# Substitutions in a nanobody against a Pseudomonas DUF971 protein

The target is a DUF971 domain-containing protein from Pseudomonas, and the sequence used here may be a single domain of it.

Target sequence: MLASTSCTPLKVLTPRLADRLRVFNQCARTLQQMGVRLLRIEPMENSLTIEPAAGFKIVGTQPVTGYQRHPSAGSTRYVVQFQGVTLEWREPISATRPEDWAHSTVH

Starting nanobody (VHH): QLQLVESGGGLVQAGGSMRLSCAASGSFNFPFQGWHRQAPGKQRELVAAIAAGEIIYDDSVKGRFTISRDNTKNTVYLQMNSLKVEDTAVYYCARISVRGYRLTHYWGQGTQVTVSS

The two are predicted to dock like this:
């Protein structure tokens, strides 16, 4: 893939990249001011990983979009868009909500 | 068409207890069910919620308030013990339903809780 100079990251900020990083950093600071612990910080992926309780609290209290639920064998990954940034968290499968297997059923 | 019907609320003395109820019509996927409150001159704030495998409490109510759910009645309860004057607020039941990637917020009408000293 990379030749002899591949280890130097691109340091030239386009206006679009600079704007995206500014949005990312502001979102991260907002979350920290709200007391949210940032478990992974991935600016180039425009992604922040947070604790499940914090994620669901944000869903309930903040304007978010793009809610996604990705179940797997041992856990469920949740994703939302918050202030232009992807927030995600993972919850162990033992925390599966009853509505997860009832979403095809109306009570 | 989801309707949330709140009950409970009223006047209580400090140190007392009160239970709020929020019944929902219909059956939907609710990743979030809970209670918010808004005191005079303040912003609405989350009090307690049930979300997936998480139960969330505001720090100011931990140990005094308990949220619970009765799935057979499609009802969420907030048991409020050791009430303080600063708990005085309008309490709103809230639920969030999900279709695809879209979240829809549902709010109750609000019920006044007044704690006198």
């Amino acid at each position: 893939m990379l030749a002899s100079t591949s280890c130097t990251p691109l340091k030239v900020l386009t206006p679009r990249l600079a704007d995206r990083l500014r949005v990312f950093n502001q979102c991260a600071r907002t979350l920290q001011q709200m007391g949210v612990r940032l478990l992974r910080i991935e600016p180039m992926e425009n992604s922040l990983t947070i604790e499940p309780a914090a994620g669901f609290k944000i869903v309930g209290t903040q304007p978010v979009t793009g809610y996604q639920r990705h179940p797997s064998a041992g856990s469920t990954r949740y994703v939302v868009q918050f202030q232009g940034v992807t927030l995600e968290w993972r919850e162990p499968i033992s925390a599966t909500r009853p509505e997860d297997w009832a979403h095809s059923t109306v009570h | 068409q989801l309707q949330l019907v709140e009950s409970g609320g009223g006047l209580v003395q400090a140190g007392g207890s009160m239970r709020l109820s929020c019944a929902a019509s219909g059956s939907f996927n609710f990743p979030f069910q809970g209670w918010h409150r808004q005191a005079p001159g303040k912003q609405r704030e989350l009090v307690a919620a049930i979300a997936a495998g998480e139960i969330i409490y505001d720090d100011s109510v931990k140990g005094r308030f308990t949220i619970s759910r009765d799935n057979t009645k499609n009802t969420v309860y907030l048991q409020m013990n050791s009430l303080k004057v600063e708990d005085t607020a309008v309490y709103y039941c809230a639920r969030i339903s999900v279709r695809g990637y879209r979240l829809t917020h549902y709010w109750g009408q609000g019920t006044q809780v007044t704690v006198s000293s």

Residues are numbered sequentially along each chain, not by an antibody scheme. The site on the target comprises helical residues (P52, A53, F56, K57, V59, G60, T61), loop residues (V64, G66, Y67) and strand residues (Q68, Y78, E91). All structures and binding outcomes here are predicted, and none is measured. Each variant is compared with the baseline, the best design up to that point.

## The target helix and the Y67 loop

Applied to the starting design, P31Q in CDR1 is predicted to disfavor binding. Binder P31 only grazes target Y67, and with glutamine the nanobody cannot be placed reliably. A polar amide may be a poor match for this surface.

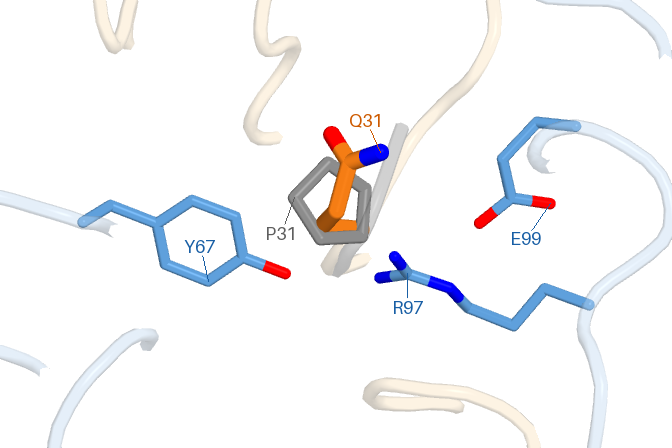
P31Q, overlaid on the earlier pose near target Y67, R97 and E99, with the old side chain gray, the new one orange and target residues blue. In every panel, a dashed line is a polar contact in that particular model; the discussion ignores those that don't recur across predictions.

Next to the baseline, the A51I variant is predicted to bind far worse. Binder A51 in CDR2 rests against target F56, whereas the variant has no dependable binding mode. The space beside the ring is probably too tight for a branched side chain.

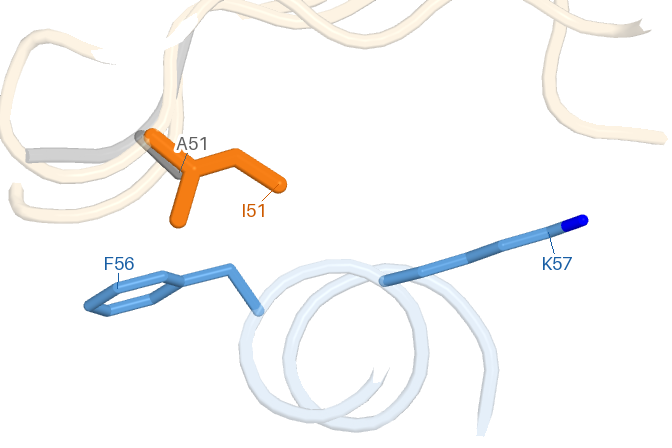
A51I, overlaid on the earlier pose, with target F56 and K57.

With I96V in CDR3, predicted binding goes up. Binder I96 packs against target V59, while the shorter valine only brushes target V59 and G60. The pose shifts and binder H105 comes to lie against target G60, so removing one carbon may let the loop settle more comfortably. I96V is carried forward.

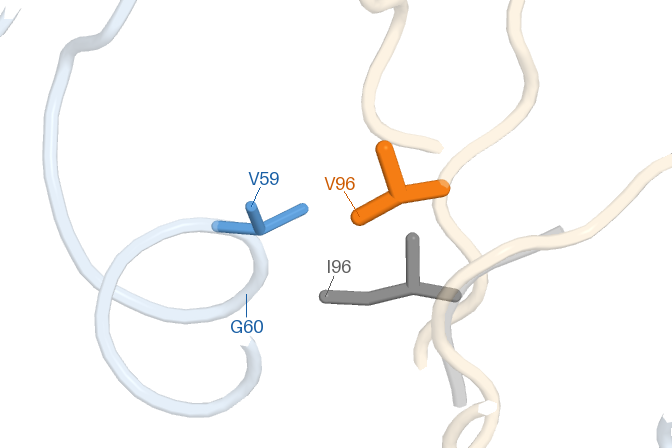
I96V beside target V59 and G60.

Applied to this new baseline, Y101P in CDR3 is computed to be binding-neutral. Proline gives up the tyrosine's contact with target Q68 but keeps the packing on target G66 and the backbone-to-backbone hydrogen bond with target Y67. The main chain appears to matter more here than the ring. The baseline retains Y101.

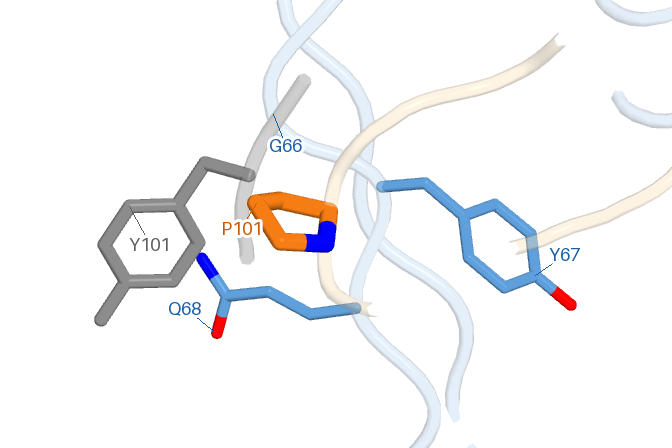
Y101P alongside target G66, Y67 and Q68.

Compared with the baseline, the I50Y variant is expected to bind far worse. Binder I50 in CDR2 has no persistent target contact, yet tyrosine leaves the complex poorly defined. No direct contact explains this, although the larger ring could disturb the nanobody's own packing.

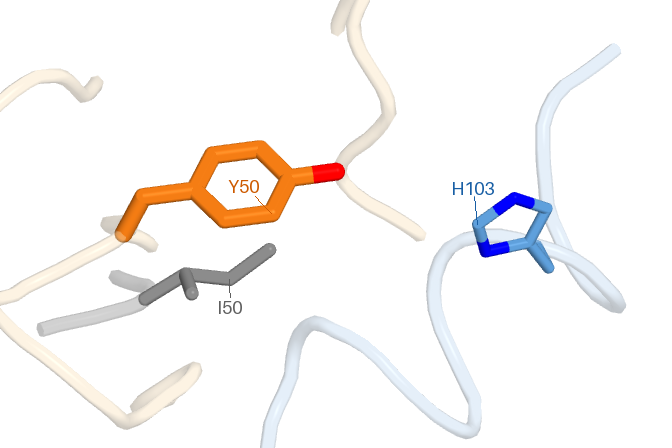
I50Y shown with target H103.

When P31I is made, modelled binding goes up. Proline in the baseline contacts target Y67 alone, whereas isoleucine reaches target F56, V59 and Y67. Binder F32 also gains target F56 and binder H105 forms a hydrogen bond to the backbone of target V59, although binder I56 loses target A53. Together with P31Q, this suggests that the patch rewards extra reach when the side chain is nonpolar. P31I joins I96V in the baseline.

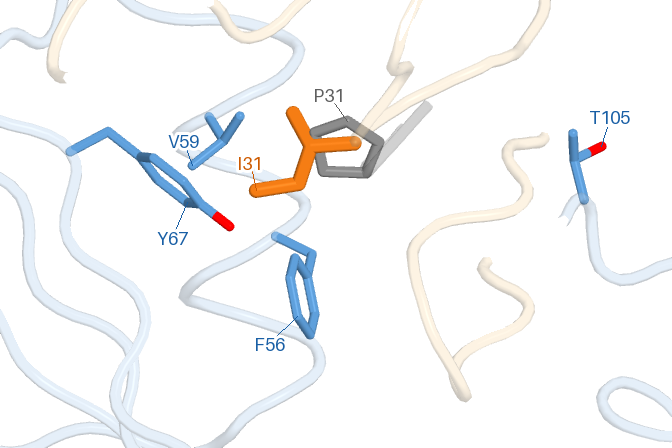
P31I with target F56, V59, Y67 and T105.

## CDR2 at target F56 and E91

Applied to the baseline, A52K strongly disfavors predicted binding. Lysine touches target F56 as alanine does, but binder F32 loses that ring and binder E54 no longer packs against target E91. A long, charged side chain seems to unsettle its neighbors, even with an acidic target residue nearby.

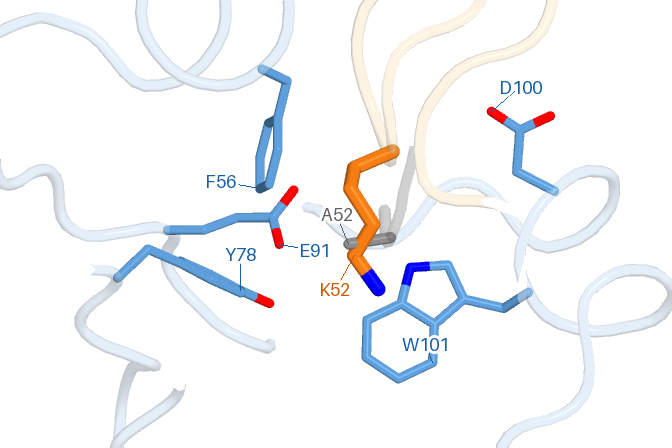
A52K among target F56, Y78, E91, D100 and W101.

Next to the baseline, the E54D variant is modelled to bind worse. Binder E54 lies against target P52, A53, F56 and E91, despite sharing the negative charge of E91. The shorter aspartate loses this packing and remains near the like charge. In the shifted pose, binder I31 gains target Y78, but the hydrogen bond from the backbone of binder G53 to target E91 is gone. Glutamate's length probably supplies packing that offsets the repulsion.

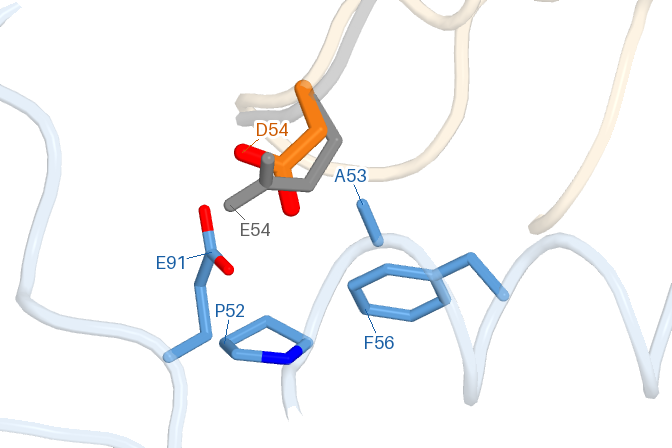
E54D, with the earlier binder overlaid on the new pose, near target P52, A53, F56 and E91.

## CDR3 and CDR1 side chains

With V98Y in CDR3, expected binding stays put. Both side chains contact target Y67, and the pose moves so that binder I31 meets target Y78. The aromatic ring brings no evident advantage and is not adopted.

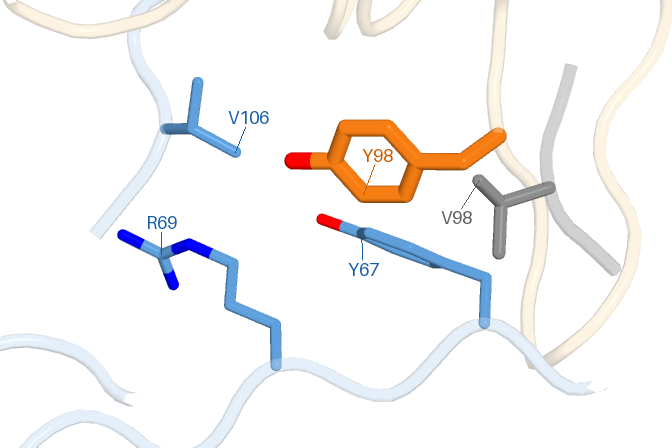
V98Y with target Y67, R69 and V106.

Applied to the baseline, F32G in CDR1 is predicted to disfavor binding by a wide margin. Binder F32 covers target F56 and G60, and without its ring no reliable complex emerges. A helical glycine leaves a shallow hollow, which a flat aromatic group plausibly fills. Glycine in the binder may also loosen CDR1.

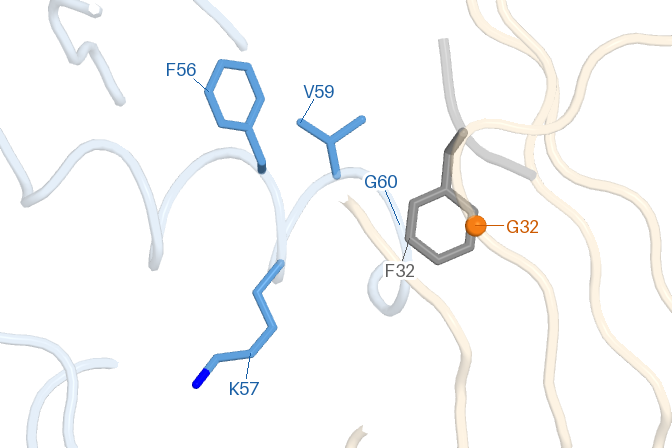
F32G facing target F56, K57, V59 and G60.

Relative to the baseline, the N29V variant is computed to bind about equally well. Binder N29 touches target E99 in the starting design but has no lasting contact in the current baseline. Valine has none either, although the pose shifts, and N29 stays.

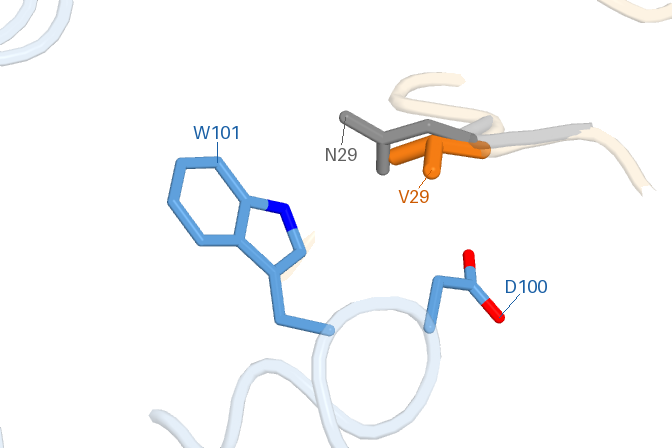
N29V, with the earlier binder overlaid on the new pose, shown with target D100 and W101.

When F32W is made, predicted binding holds roughly level. Tryptophan keeps target G60, adds target V59 and trades packing on target F56 for a hydrogen bond to its backbone. As the pose adjusts, binder Y101 gains a main-chain hydrogen bond with target G66, while binder I31 loses target F56 and binder H105 loses its bond to target V59. Gains and losses appear to cancel, and F32 is retained.

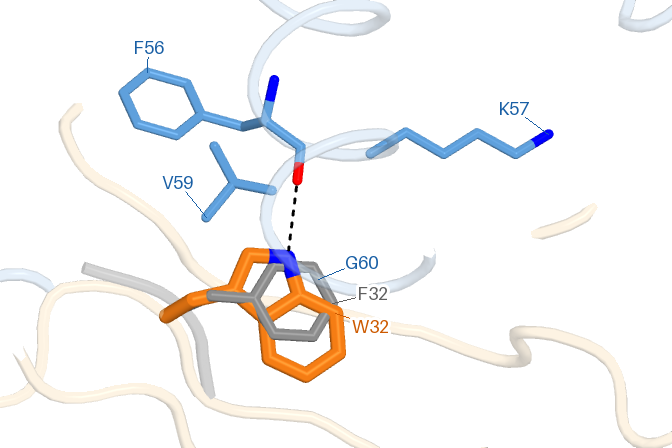
F32W facing target F56, K57, V59 and G60.

## CDR2 and the CDR3 contact with target Y67

Applied to the baseline, G53A in CDR2 is modelled as binding-neutral. The backbone hydrogen bond to target E91 persists, and alanine adds packing against the same residue. There seems to be room for a methyl group but little benefit, and the baseline keeps glycine.

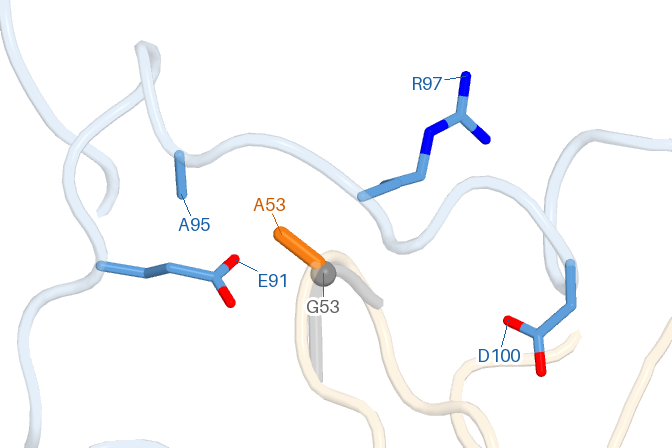
G53A with target E91, A95, R97 and D100.

Next to the baseline, the V98S variant is predicted to bind better. Serine contacts target Y67 just as valine does, and binder I56 regains target A53. The local contacts do not account for the gain. Since tyrosine is neutral here, one possibility is that a small polar residue lets the loop sit more easily. V98S enters the baseline.

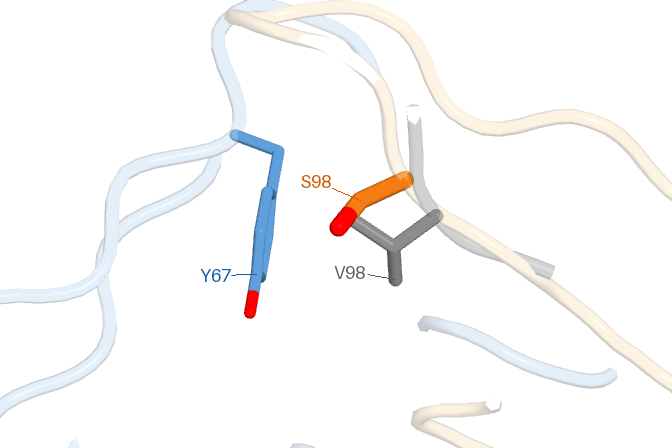
V98S beside target Y67.

With I55R in CDR2, computed binding is essentially unchanged. Binder I55 has no consistent partner on the target, whereas arginine forms salt bridges with target E99 and D100 in a shifted pose. Such pairs may barely repay the cost of shedding water and ordering flexible side chains. I55R is not carried forward.

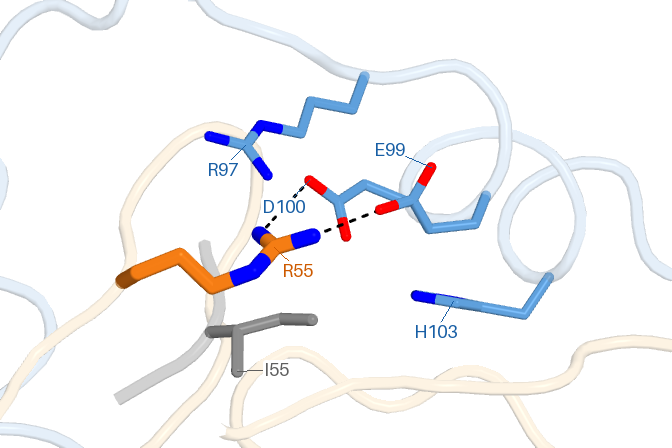
I55R with target R97, E99, D100 and H103.

Applied to the baseline, A51W is expected to disfavor binding strongly. Where alanine touches only target F56, tryptophan contacts target F56, V59, Y78, W89 and E91, with a hydrogen bond to E91. The pose shifts, bringing binder H36, L46 and E54 against target T61, F56 and S94, respectively. Meanwhile, binder I31 loses target V59, binder F32 loses target F56 and binder L46 loses target T61. As with A51I, bulk probably prevents close seating on the helix, and the new contacts do not compensate.

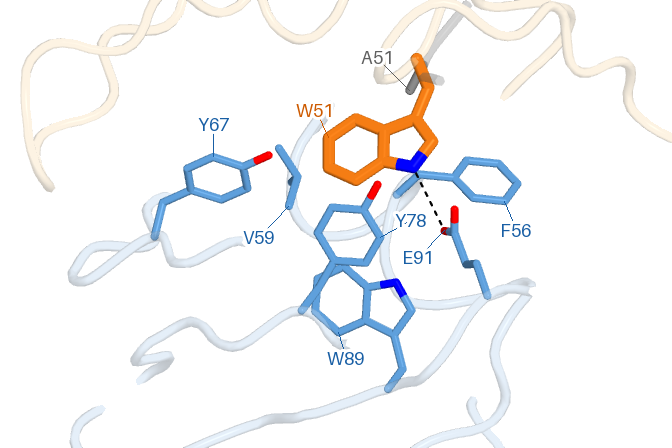
A51W among target F56, V59, Y67, Y78, W89 and E91.

## The interface as a whole

The best design is P31I/I96V/V98S. It is predicted to bind far better than the starting nanobody, and its interface is modelled with confidence.

Final sequence: QLQLVESGGGLVQAGGSMRLSCAASGSFNFIFQGWHRQAPGKQRELVAAIAAGEIIYDDSVKGRFTISRDNTKNTVYLQMNSLKVEDTAVYYCARVSSRGYRLTHYWGQGTQVTVSS

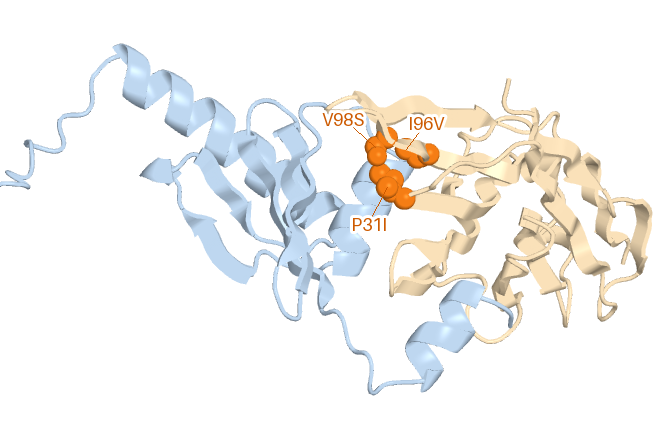
The final complex, with the target pale blue, the binder pale orange and the side chains of P31I/I96V/V98S as orange spheres.

The predictions favor a close, largely nonpolar fit around target F56, V59, G60 and Y67. In the binder's CDR1, that means a hydrophobic residue such as isoleucine at 31 and an aromatic one, phenylalanine or tryptophan, at 32. In CDR2 they favor alanine at 51 and 52 against target F56, glycine or alanine at 53 with its backbone bonded to target E91, and glutamate over aspartate at 54. Binder L46, I56, L103 and H105 complete the contact surface, although no alternatives are tested there.

In CDR3, the predictions prefer valine to isoleucine at 96 and serine to the larger residues tried at 98. Position 101 accepts tyrosine or proline, both of which keep the backbone bond to target Y67. Added salt bridges from binder position 55 bring no clear predicted gain. The binder changes to avoid are extra bulk at 50 or 51, lysine at 52, glutamine at 31, a shortened side chain at 54 and loss of the ring at 32.